# Designing a nanobody against a Micrococcales transcriptional regulator

The target is a predicted transcriptional regulator from Micrococcales, possibly just one domain of it.

Target sequence: MSSEAAPHRVVCRLDELLADRGLTLVQLAAATRVTVANLSVLKNDRARAVRFSTLTAVCDALGCQPGDLLVVVPEPRV

Starting nanobody, numbered sequentially along the chain: QVQLQESGGGLVQAGGSLRLSCAASGSISSIDVATWYRQAPGKQREWVATMLDEDNKLYASSVEGRFTLSRDNAKNTVYLQMNSLKPEDTAVYYCNLKDRYREYWGQGTQVTVSS

Folding the sequences together gives this model.
């Protein structure tokens, strides 16, 4: 069954944050104790939800805030 | 209230070393997360390193292998040992400490690496 959850415009900037820091997803997973699979789902904008505990761990590790990680993008025009 | 004091900055020749300290005064019960940032003139602040615990430390690739985080919990102090310094490391260095409920910032210490 397809991922037919309600539409949203939240995108994740984890790729950018990792690249800026020179970190890998595996390093982040080890430090946060969040599985690589769960981080990959978040990284690729396929997550339907994220636990506050995951947000805390990722943001602490990367030295950022939830608003640096997750952003709401504008609706497409037309 | 808890105050952070960074120290150990200064002028150093390229290839040299400095040890930055970030000491908490007041009643901080523990240091849960320690993070260092730096900001060079005309640039955005960048993340340098995070210590989640003694076994979980992350470093920016630009400093990995040269900088080392450590802490002394009895003194509520975090250290950044900076070796093999380069002119590109010139910046104001800021310490950020978190306990479970609060976040604390230092005022910064200048590091200048001459060629």
């Amino acid at each position: 069954m397809s991922s037919e959850a309600a539409p949203h415009r939240v995108v994740c900037r984890l790729d950018e944050l990792l690249a800026d820091r020179g970190l890998t997803l595996v390093q982040l997973a080890a430090a946060t104790r969040v599985t690589v699979a769960n981080l990959s789902v978040l990284k690729n904008d396929r997550a339907r939800a994220v636990r506050f505990s995951t947000l805390t761990a990722v943001c602490d590790a990367l030295g950022c805030q939830p608003g640096d990680l997750l952003v709401v993008v504008p609706e497409p025009r037309v | 209230q808890v105050q952070l004091q960074e120290s150990g900055g200064g002028l150093v020749q390229a290839g040299g070393s400095l040890r930055l300290s970030c000491a908490a005064s007041g009643s901080i019960s523990s240091i849960d997360v320690a993070t260092w940032y730096r900001q060079a003139p005309g640039k955005q602040r960048e993340w340098v390193a995070t210590m989640l615990d003694e076994d979980n430390k992350l470093y920016a690739s630009s400093v990995e292998g040269r900088f080392t985080l450590s802490r002394d919990n009895a003194k509520n102090t975090v250290y950044l040992q900076m070796n093999s310094l380069k002119p590109e490391d010139t910046a104001v260095y800021y310490c950020n400490l978190k306990d479970r409920y609060r976040e604390y910032w230092g005022q910064g210490t200048q590091v200048t690496v001459s060629s």

All the structures here are computer models, and the binding outcomes are predicted from them rather than measured.

1. The binder's Glu54, in CDR2, has no steady contact with the target, so what does Glu54Ser do? Computed binding goes up, and this mutant becomes the best design so far. Ser54 only grazes the target's Ala31 and Arg33, but the binder's Asn56 now packs against Ala31 and hydrogen-bonds to the target backbone at Ala30 and Ala31. The smaller, uncharged side chain may let the loop settle closer.

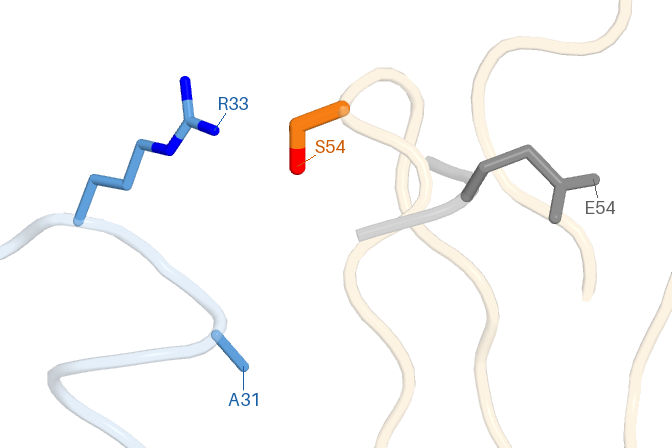
Glu54Ser near the target's Ala31 and Arg33, with the old side chain gray, the new one orange and target residues blue. Throughout, dashed lines are the polar contacts of just the one model drawn; only those that persist from model to model count as bonds in the text.

2. The binder's Val33, in CDR1, rests on the target's Asp60, its Leu52 in CDR2 lies against Ala31, Asp60 and Ala61, and its Asn56 holds the new hydrogen bonds. How do Val33Asp, Leu52Phe and Asn56Glu fare together? They are predicted to weaken binding greatly, leaving no reliable model of the complex. Charge repulsion from the target's Asp60 and crowding by the phenyl ring are both plausible, but neither is isolated.

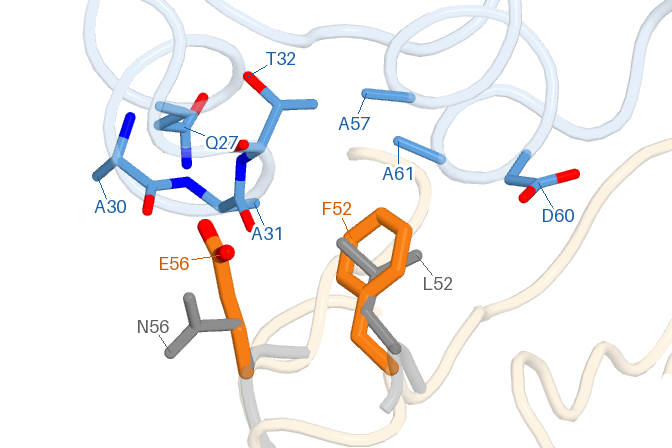
Leu52Phe and Asn56Glu with the target's Ala30, Ala31, Asp60 and Ala61.

3. Thr50, in the binder's CDR2, packs against the target's Ala61 and hydrogen-bonds to its backbone. Can isoleucine, also beta-branched, stand in through Thr50Ile? The mutant scores far below the best design so far and finds no convincing binding position. Isoleucine is larger and has no hydroxyl, so it probably sacrifices both the fit and the hydrogen bond.

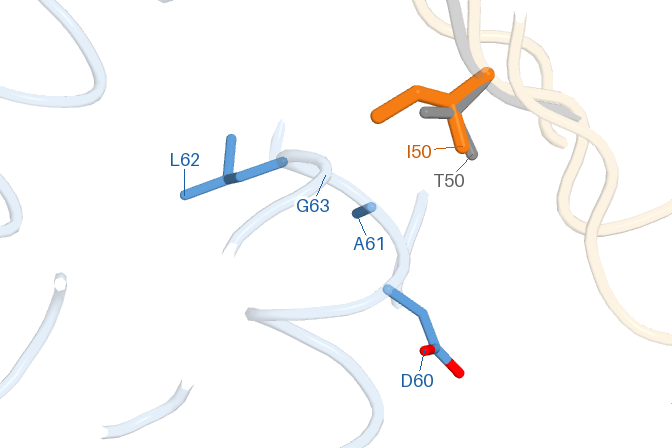
Thr50Ile beside the target's Asp60, Ala61, Leu62 and Gly63.

4. What follows from Thr35Asn, Leu52Ile and Leu58Met? The binder's Thr35, in CDR1, brushes the target's Asp60, while Leu58, in CDR2, covers the target's Leu23, Gln27, Ala31 and Ala61, sharing both alanines with Leu52. Computed binding falls steeply, and the arrangement of the complex becomes uncertain. Reshaping two neighboring leucines at once may spoil their joint packing, although Asn35 could also contribute.

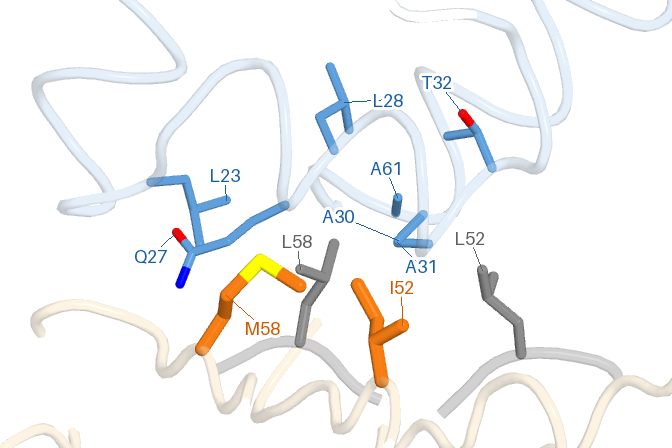
Leu58Met and Leu52Ile with the target's Leu23, Gln27, Ala31 and Ala61.

5. What about Leu52Ile alone, which merely moves a branch in the side chain touching the target's Ala31, Asp60 and Ala61? This is a poorer predicted binder, though less so than the triple mutant. Ile52 keeps only the Ala61 contact, and the binder's Asn56 loses both hydrogen bonds to the target backbone. Branching close to the main chain seems to limit reach across this surface.

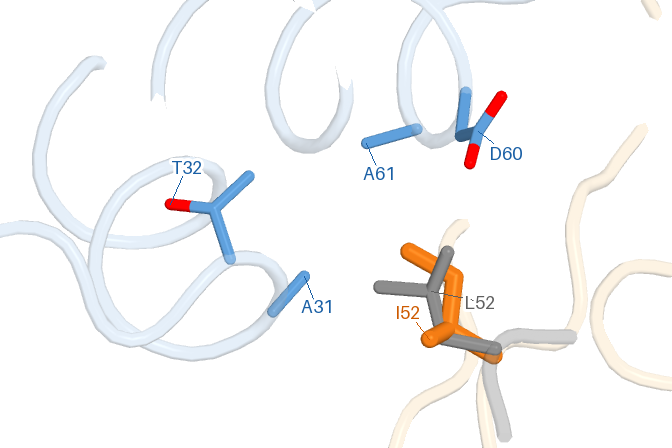
Leu52Ile near the target's Ala31, Asp60 and Ala61.

6. The binder's Thr50 hydrogen-bonds to the target's Ala61, and tyrosine also carries a hydroxyl, so how does Thr50Tyr do? It is predicted to be very damaging, with no dependable bound structure. Tyrosine holds its hydroxyl at the far end of a large ring, probably too far out to make the same bond.

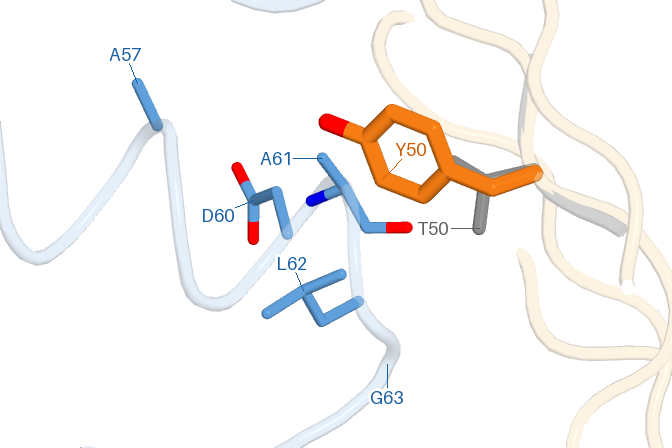
Thr50Tyr with the target's Ala57, Asp60, Ala61 and Gly63.

7. What happens with Asn56Ile, Lys57Ile and Arg100Ser? The binder's Asn56 bonds to the target backbone at Ala30 and Ala31, whereas Lys57 in CDR2 and Arg100 in CDR3 make no lasting contact. The combination is predicted to strengthen binding and is carried forward. Ile56 packs against Ala31 without the hydrogen bonds, Ile57 and Ser100 stay clear of the target, and the binder's Leu58 lets go of the target's Gln27. A nonpolar side chain may suit alanine's methyl group, but two positive charges also disappear, so no single mutation earns the credit.

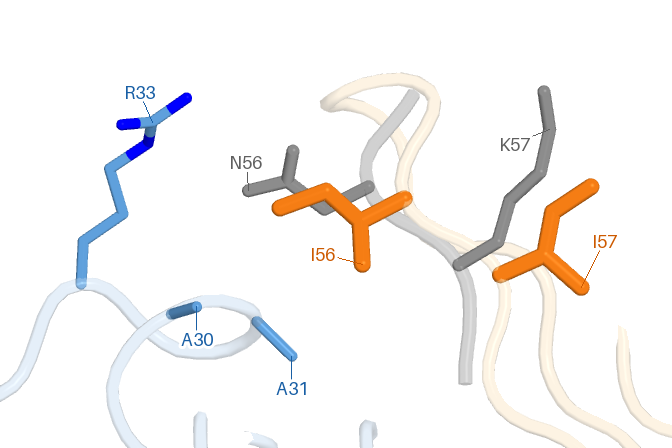
Asn56Ile and Lys57Ile near the target's Ala30, Ala31 and Arg33.

8. In the binder, Val33 meets the target's Asp60, Ser54 skims Ala31 and Arg33, and Leu58 spans Leu23, Ala31 and Ala61. Where do Val33Thr, Ser54Gln and Leu58Pro lead? Computed binding goes down sharply, and no trustworthy complex emerges. Proline is a natural suspect, since it shortens the side chain and constrains the backbone, but the other two mutations cannot be cleared.

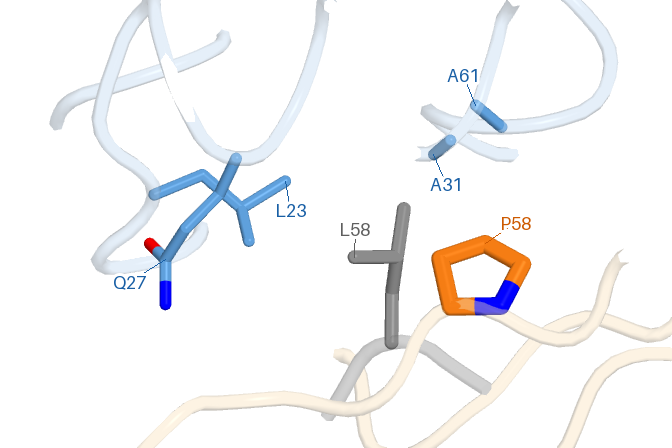
Leu58Pro facing the target's Leu23, Gln27, Ala31 and Ala61.

9. Suppose one of the binder's leucines over the target's Ala31 and Ala61 grows while the other shrinks. What do Leu52Phe and Leu58Ala give, along with Glu103Ser at a CDR3 position that just reaches the target's Gln65? The result is a much poorer predicted binder that cannot be placed with confidence. A ring at 52 probably cannot replace the packing lost at 58, though the effects are not separated.

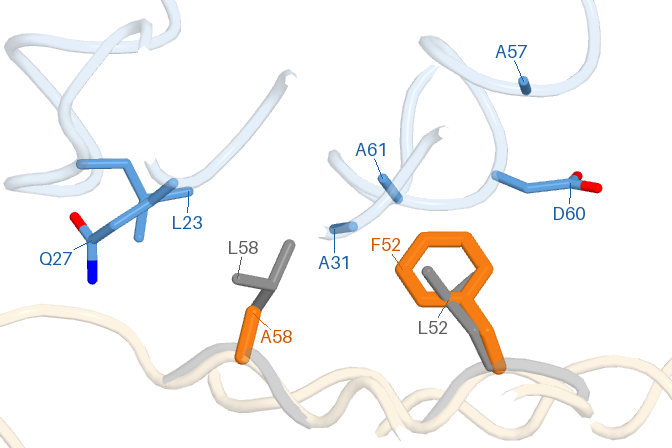
Leu52Phe and Leu58Ala with the target's Leu23, Ala31, Asp60 and Ala61.

10. The binder's Tyr59, in CDR2, only lightly touches the target's Arg21 and Leu23. What does an acidic side chain bring in Tyr59Asp? The mutant scores below the best design so far. Asp59 makes the same faint contacts and forms no salt bridge with Arg21, so the contacts do not explain the loss.

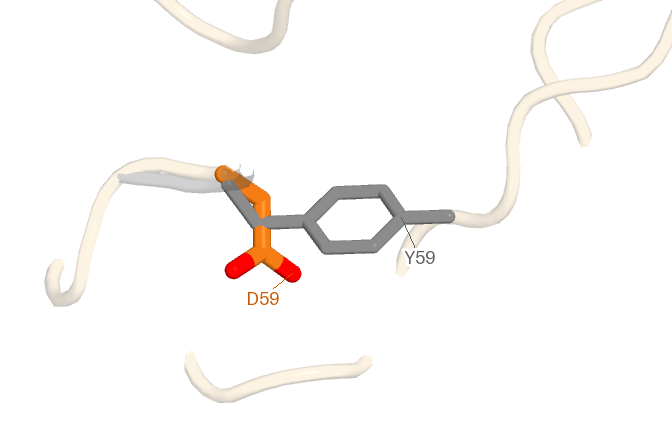
Tyr59Asp, with no target residue close enough to be drawn.

11. How does the binder respond to Val33Met, Thr50Trp and Glu103Ser, where the old residues respectively pack on the target's Asp60, bond to Ala61 and graze Gln65? Binding is predicted to weaken severely, and the model offers no credible docking. Tryptophan's bulk fits the pattern of earlier losses at 50, although it is not tested alone.

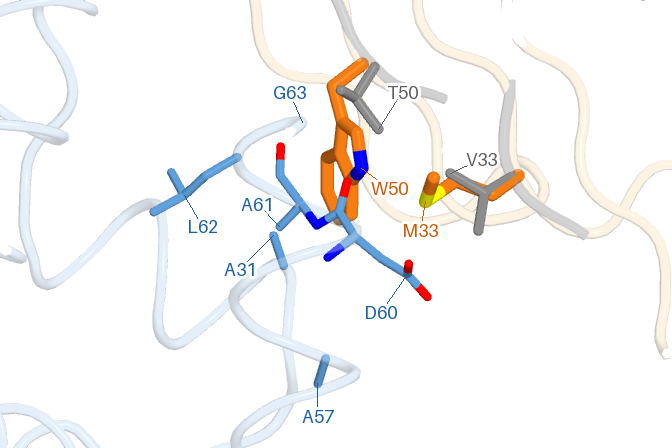
Thr50Trp and Val33Met beside the target's Ala57, Asp60, Ala61 and Gly63.

12. Does a flexible side chain behave differently against the target's Ala61, where the binder's Thr50 packs and hydrogen-bonds? Thr50Met sends computed binding far down, again without a reliable complex. Every replacement at 50 is larger than threonine and lacks a hydroxyl near the backbone, so size, the lost bond or both could be responsible.

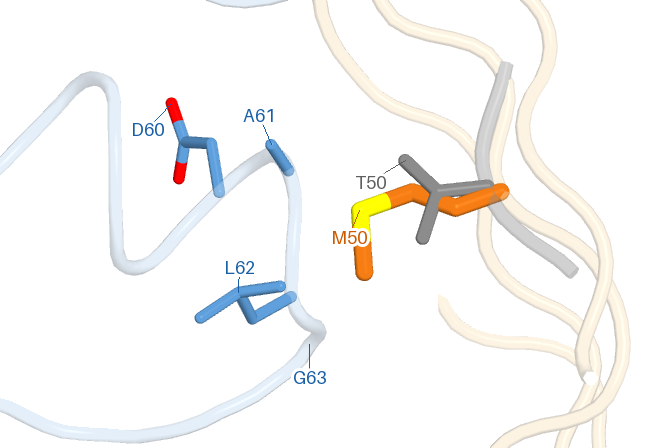
Thr50Met near the target's Asp60, Ala61, Leu62 and Gly63.

13. The binder's Ser54 sits at the fringe of the target's Ala31 and Arg33. What changes when Ser54Ala removes its hydroxyl? The mutation is predicted to be tolerated, with binding about level, and the best design so far keeps serine. Ala54 has no steady target contact, which suggests that the earlier gain came more from removing glutamate than from adding a hydroxyl.

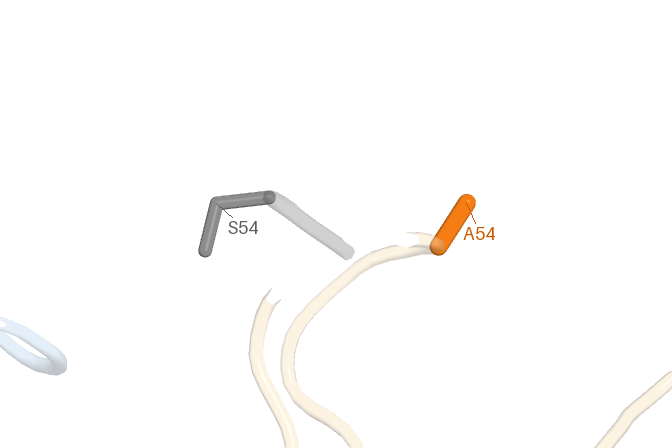
Ser54Ala, with no target residue near enough to appear.

14. What does Val33Met do by itself, at the binder position that packs against the target's Asp60? It scores far below the best design so far, with no well-defined bound position. This mutation alone is therefore enough for a large predicted loss, perhaps because the site needs valine's compact, nonpolar shape.

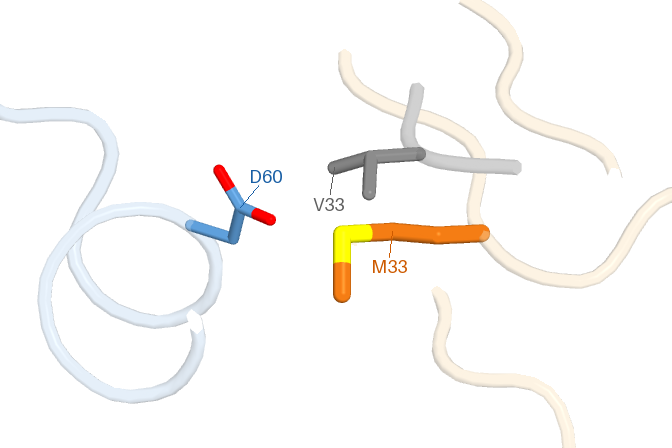
Val33Met next to the target's Asp60.

15. What is the effect of Ser54Gly, Leu58Val and Glu103Ile? The binder's Ser54 and Glu103 make only glancing contacts, while Leu58 lies across the target's Leu23, Ala31 and Ala61. The trio is predicted to be highly damaging and yields no convincing complex. Valine may be too short to span that patch, and glycine may loosen the loop, but the causes remain entangled.

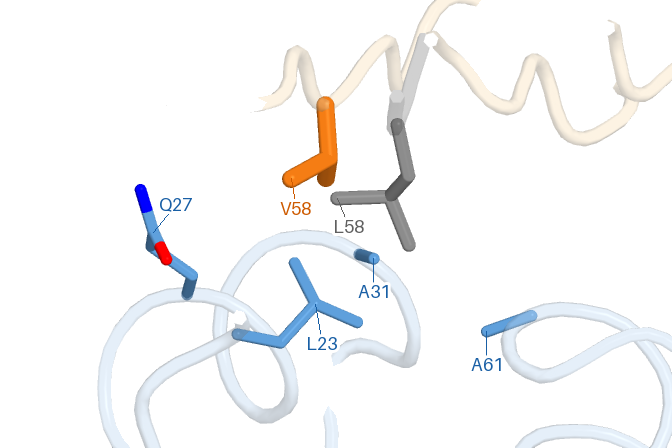
Leu58Val with the target's Leu23, Gln27, Ala31 and Ala61.

16. The binder's Asp32, in CDR1, has no steady contact, its Leu52 covers the target's Ala31, Asp60 and Ala61, and its Glu103 brushes Gln65. How do Asp32Leu, Leu52Met and Glu103Asp compare? This is a better predicted binder and becomes the best design so far. Met52 keeps all three contacts, while Leu32 and Asp103 make no lasting ones. The binder's Leu58 regains the target's Gln27, and its Lys98 trades a salt bridge with the target's Asp60 for simple packing. Methionine, like leucine, is unbranched near the backbone and may mold to this surface, but the gain belongs to the set.

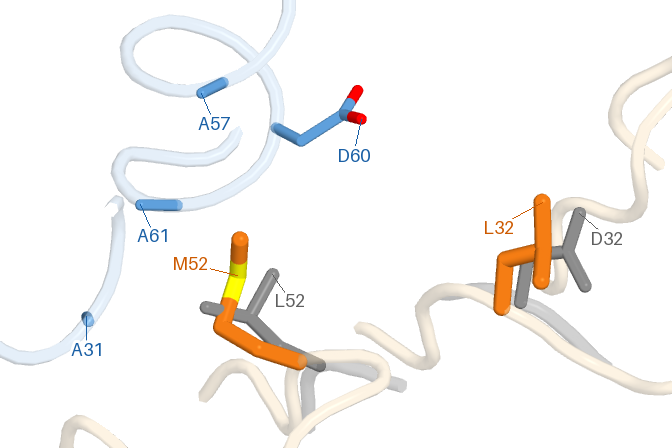
Leu52Met and Asp32Leu with the target's Ala31, Ala57, Asp60 and Ala61.

17. The binder's Thr35 now just reaches the target's Asp60 and Gly63. What comes of a longer polar side chain in Thr35Gln? Computed binding goes down, even though Gln35 hydrogen-bonds to the backbone of Asp60. The contacts leave this unexplained, though fitting a larger polar group there may cost more than the bond returns.

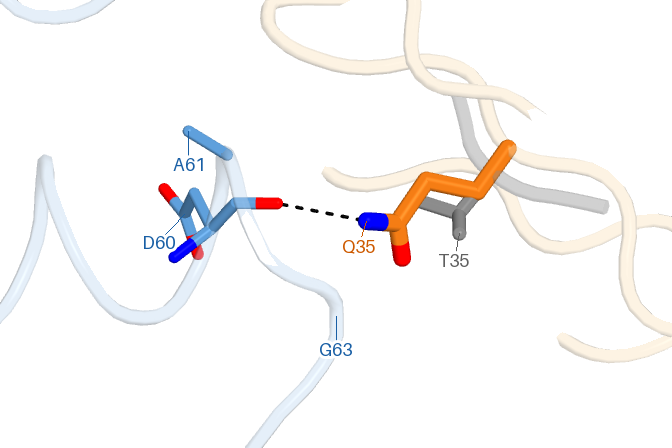
Thr35Gln near the target's Asp60, Ala61 and Gly63.

18. What do Thr35Phe, Ser54Gly and Leu58Met do together? They replace two light contacts and the binder leucine that covers the target's Leu23, Gln27, Ala31 and Ala61. The mutant is a far poorer predicted binder, and its placement is unreliable. A ring at 35 may crowd the interface, or methionine may fit less well than leucine at 58, but neither is tested alone.

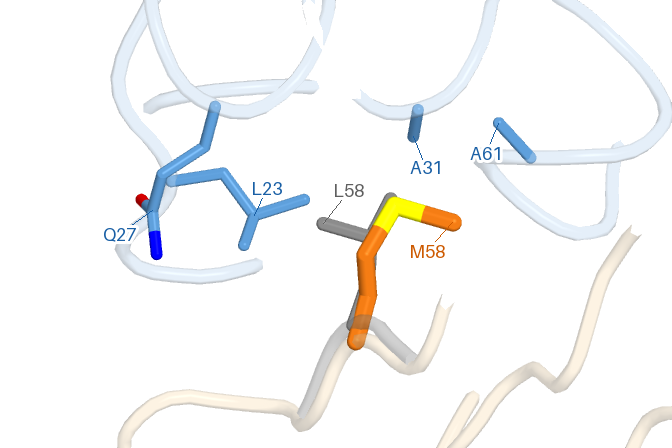
Leu58Met against the target's Leu23, Gln27, Ala31 and Ala61.

The best design overall is mutant 16, which carries Asp32Leu, Leu52Met, Glu54Ser, Asn56Ile, Lys57Ile, Arg100Ser and Glu103Asp. It is predicted to bind far better than the starting nanobody, with a confidently modeled interface.

Final sequence: QVQLQESGGGLVQAGGSLRLSCAASGSISSILVATWYRQAPGKQREWVATMMDSDIILYASSVEGRFTLSRDNAKNTVYLQMNSLKPEDTAVYYCNLKDSYRDYWGQGTQVTVSS

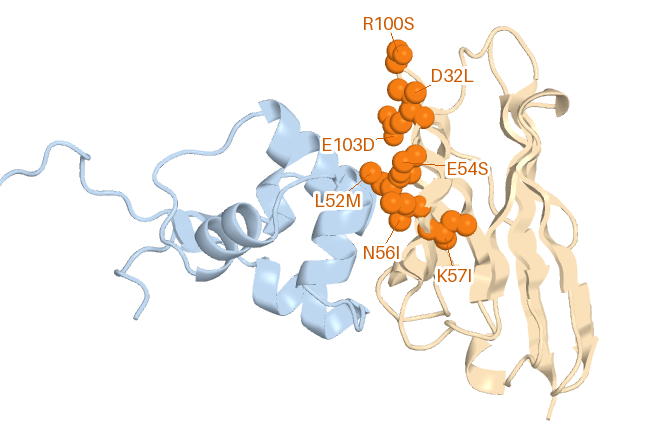
The whole final complex, with the target pale blue, the binder pale orange and the side chains that differ from the start as orange spheres.

The predictions favor a binder that lays nonpolar CDR2 side chains over the target's helical Ala30, Ala31 and Ala61 and the nearby Leu23. That means methionine or leucine at 52, leucine at 58 and, in the best design, isoleucine at 56. Every mutant altered at 58 fares much worse, though always with other mutations present. The binder's Thr50 supplies a short hydroxyl-bearing side chain for the target's Ala61 backbone, Val33 fits compactly against the target's Asp60, and position 54 does well with a small, neutral residue.

Around this core, the binder's Tyr37 hydrogen-bonds to the target's Gly63 backbone, Trp47 packs against Arg21, Leu23 and Leu62, Ser61 makes a backbone hydrogen bond with Arg21, and Lys98 rests on Asp60. None of these is mutated, so their importance is inferred from the models alone.

The predictions argue against larger side chains at binder positions 33, 35 and 50, isoleucine at 52 and aspartate at 59. On this target, close packing appears to be a better guide to computed binding than the addition of hydrogen bonds.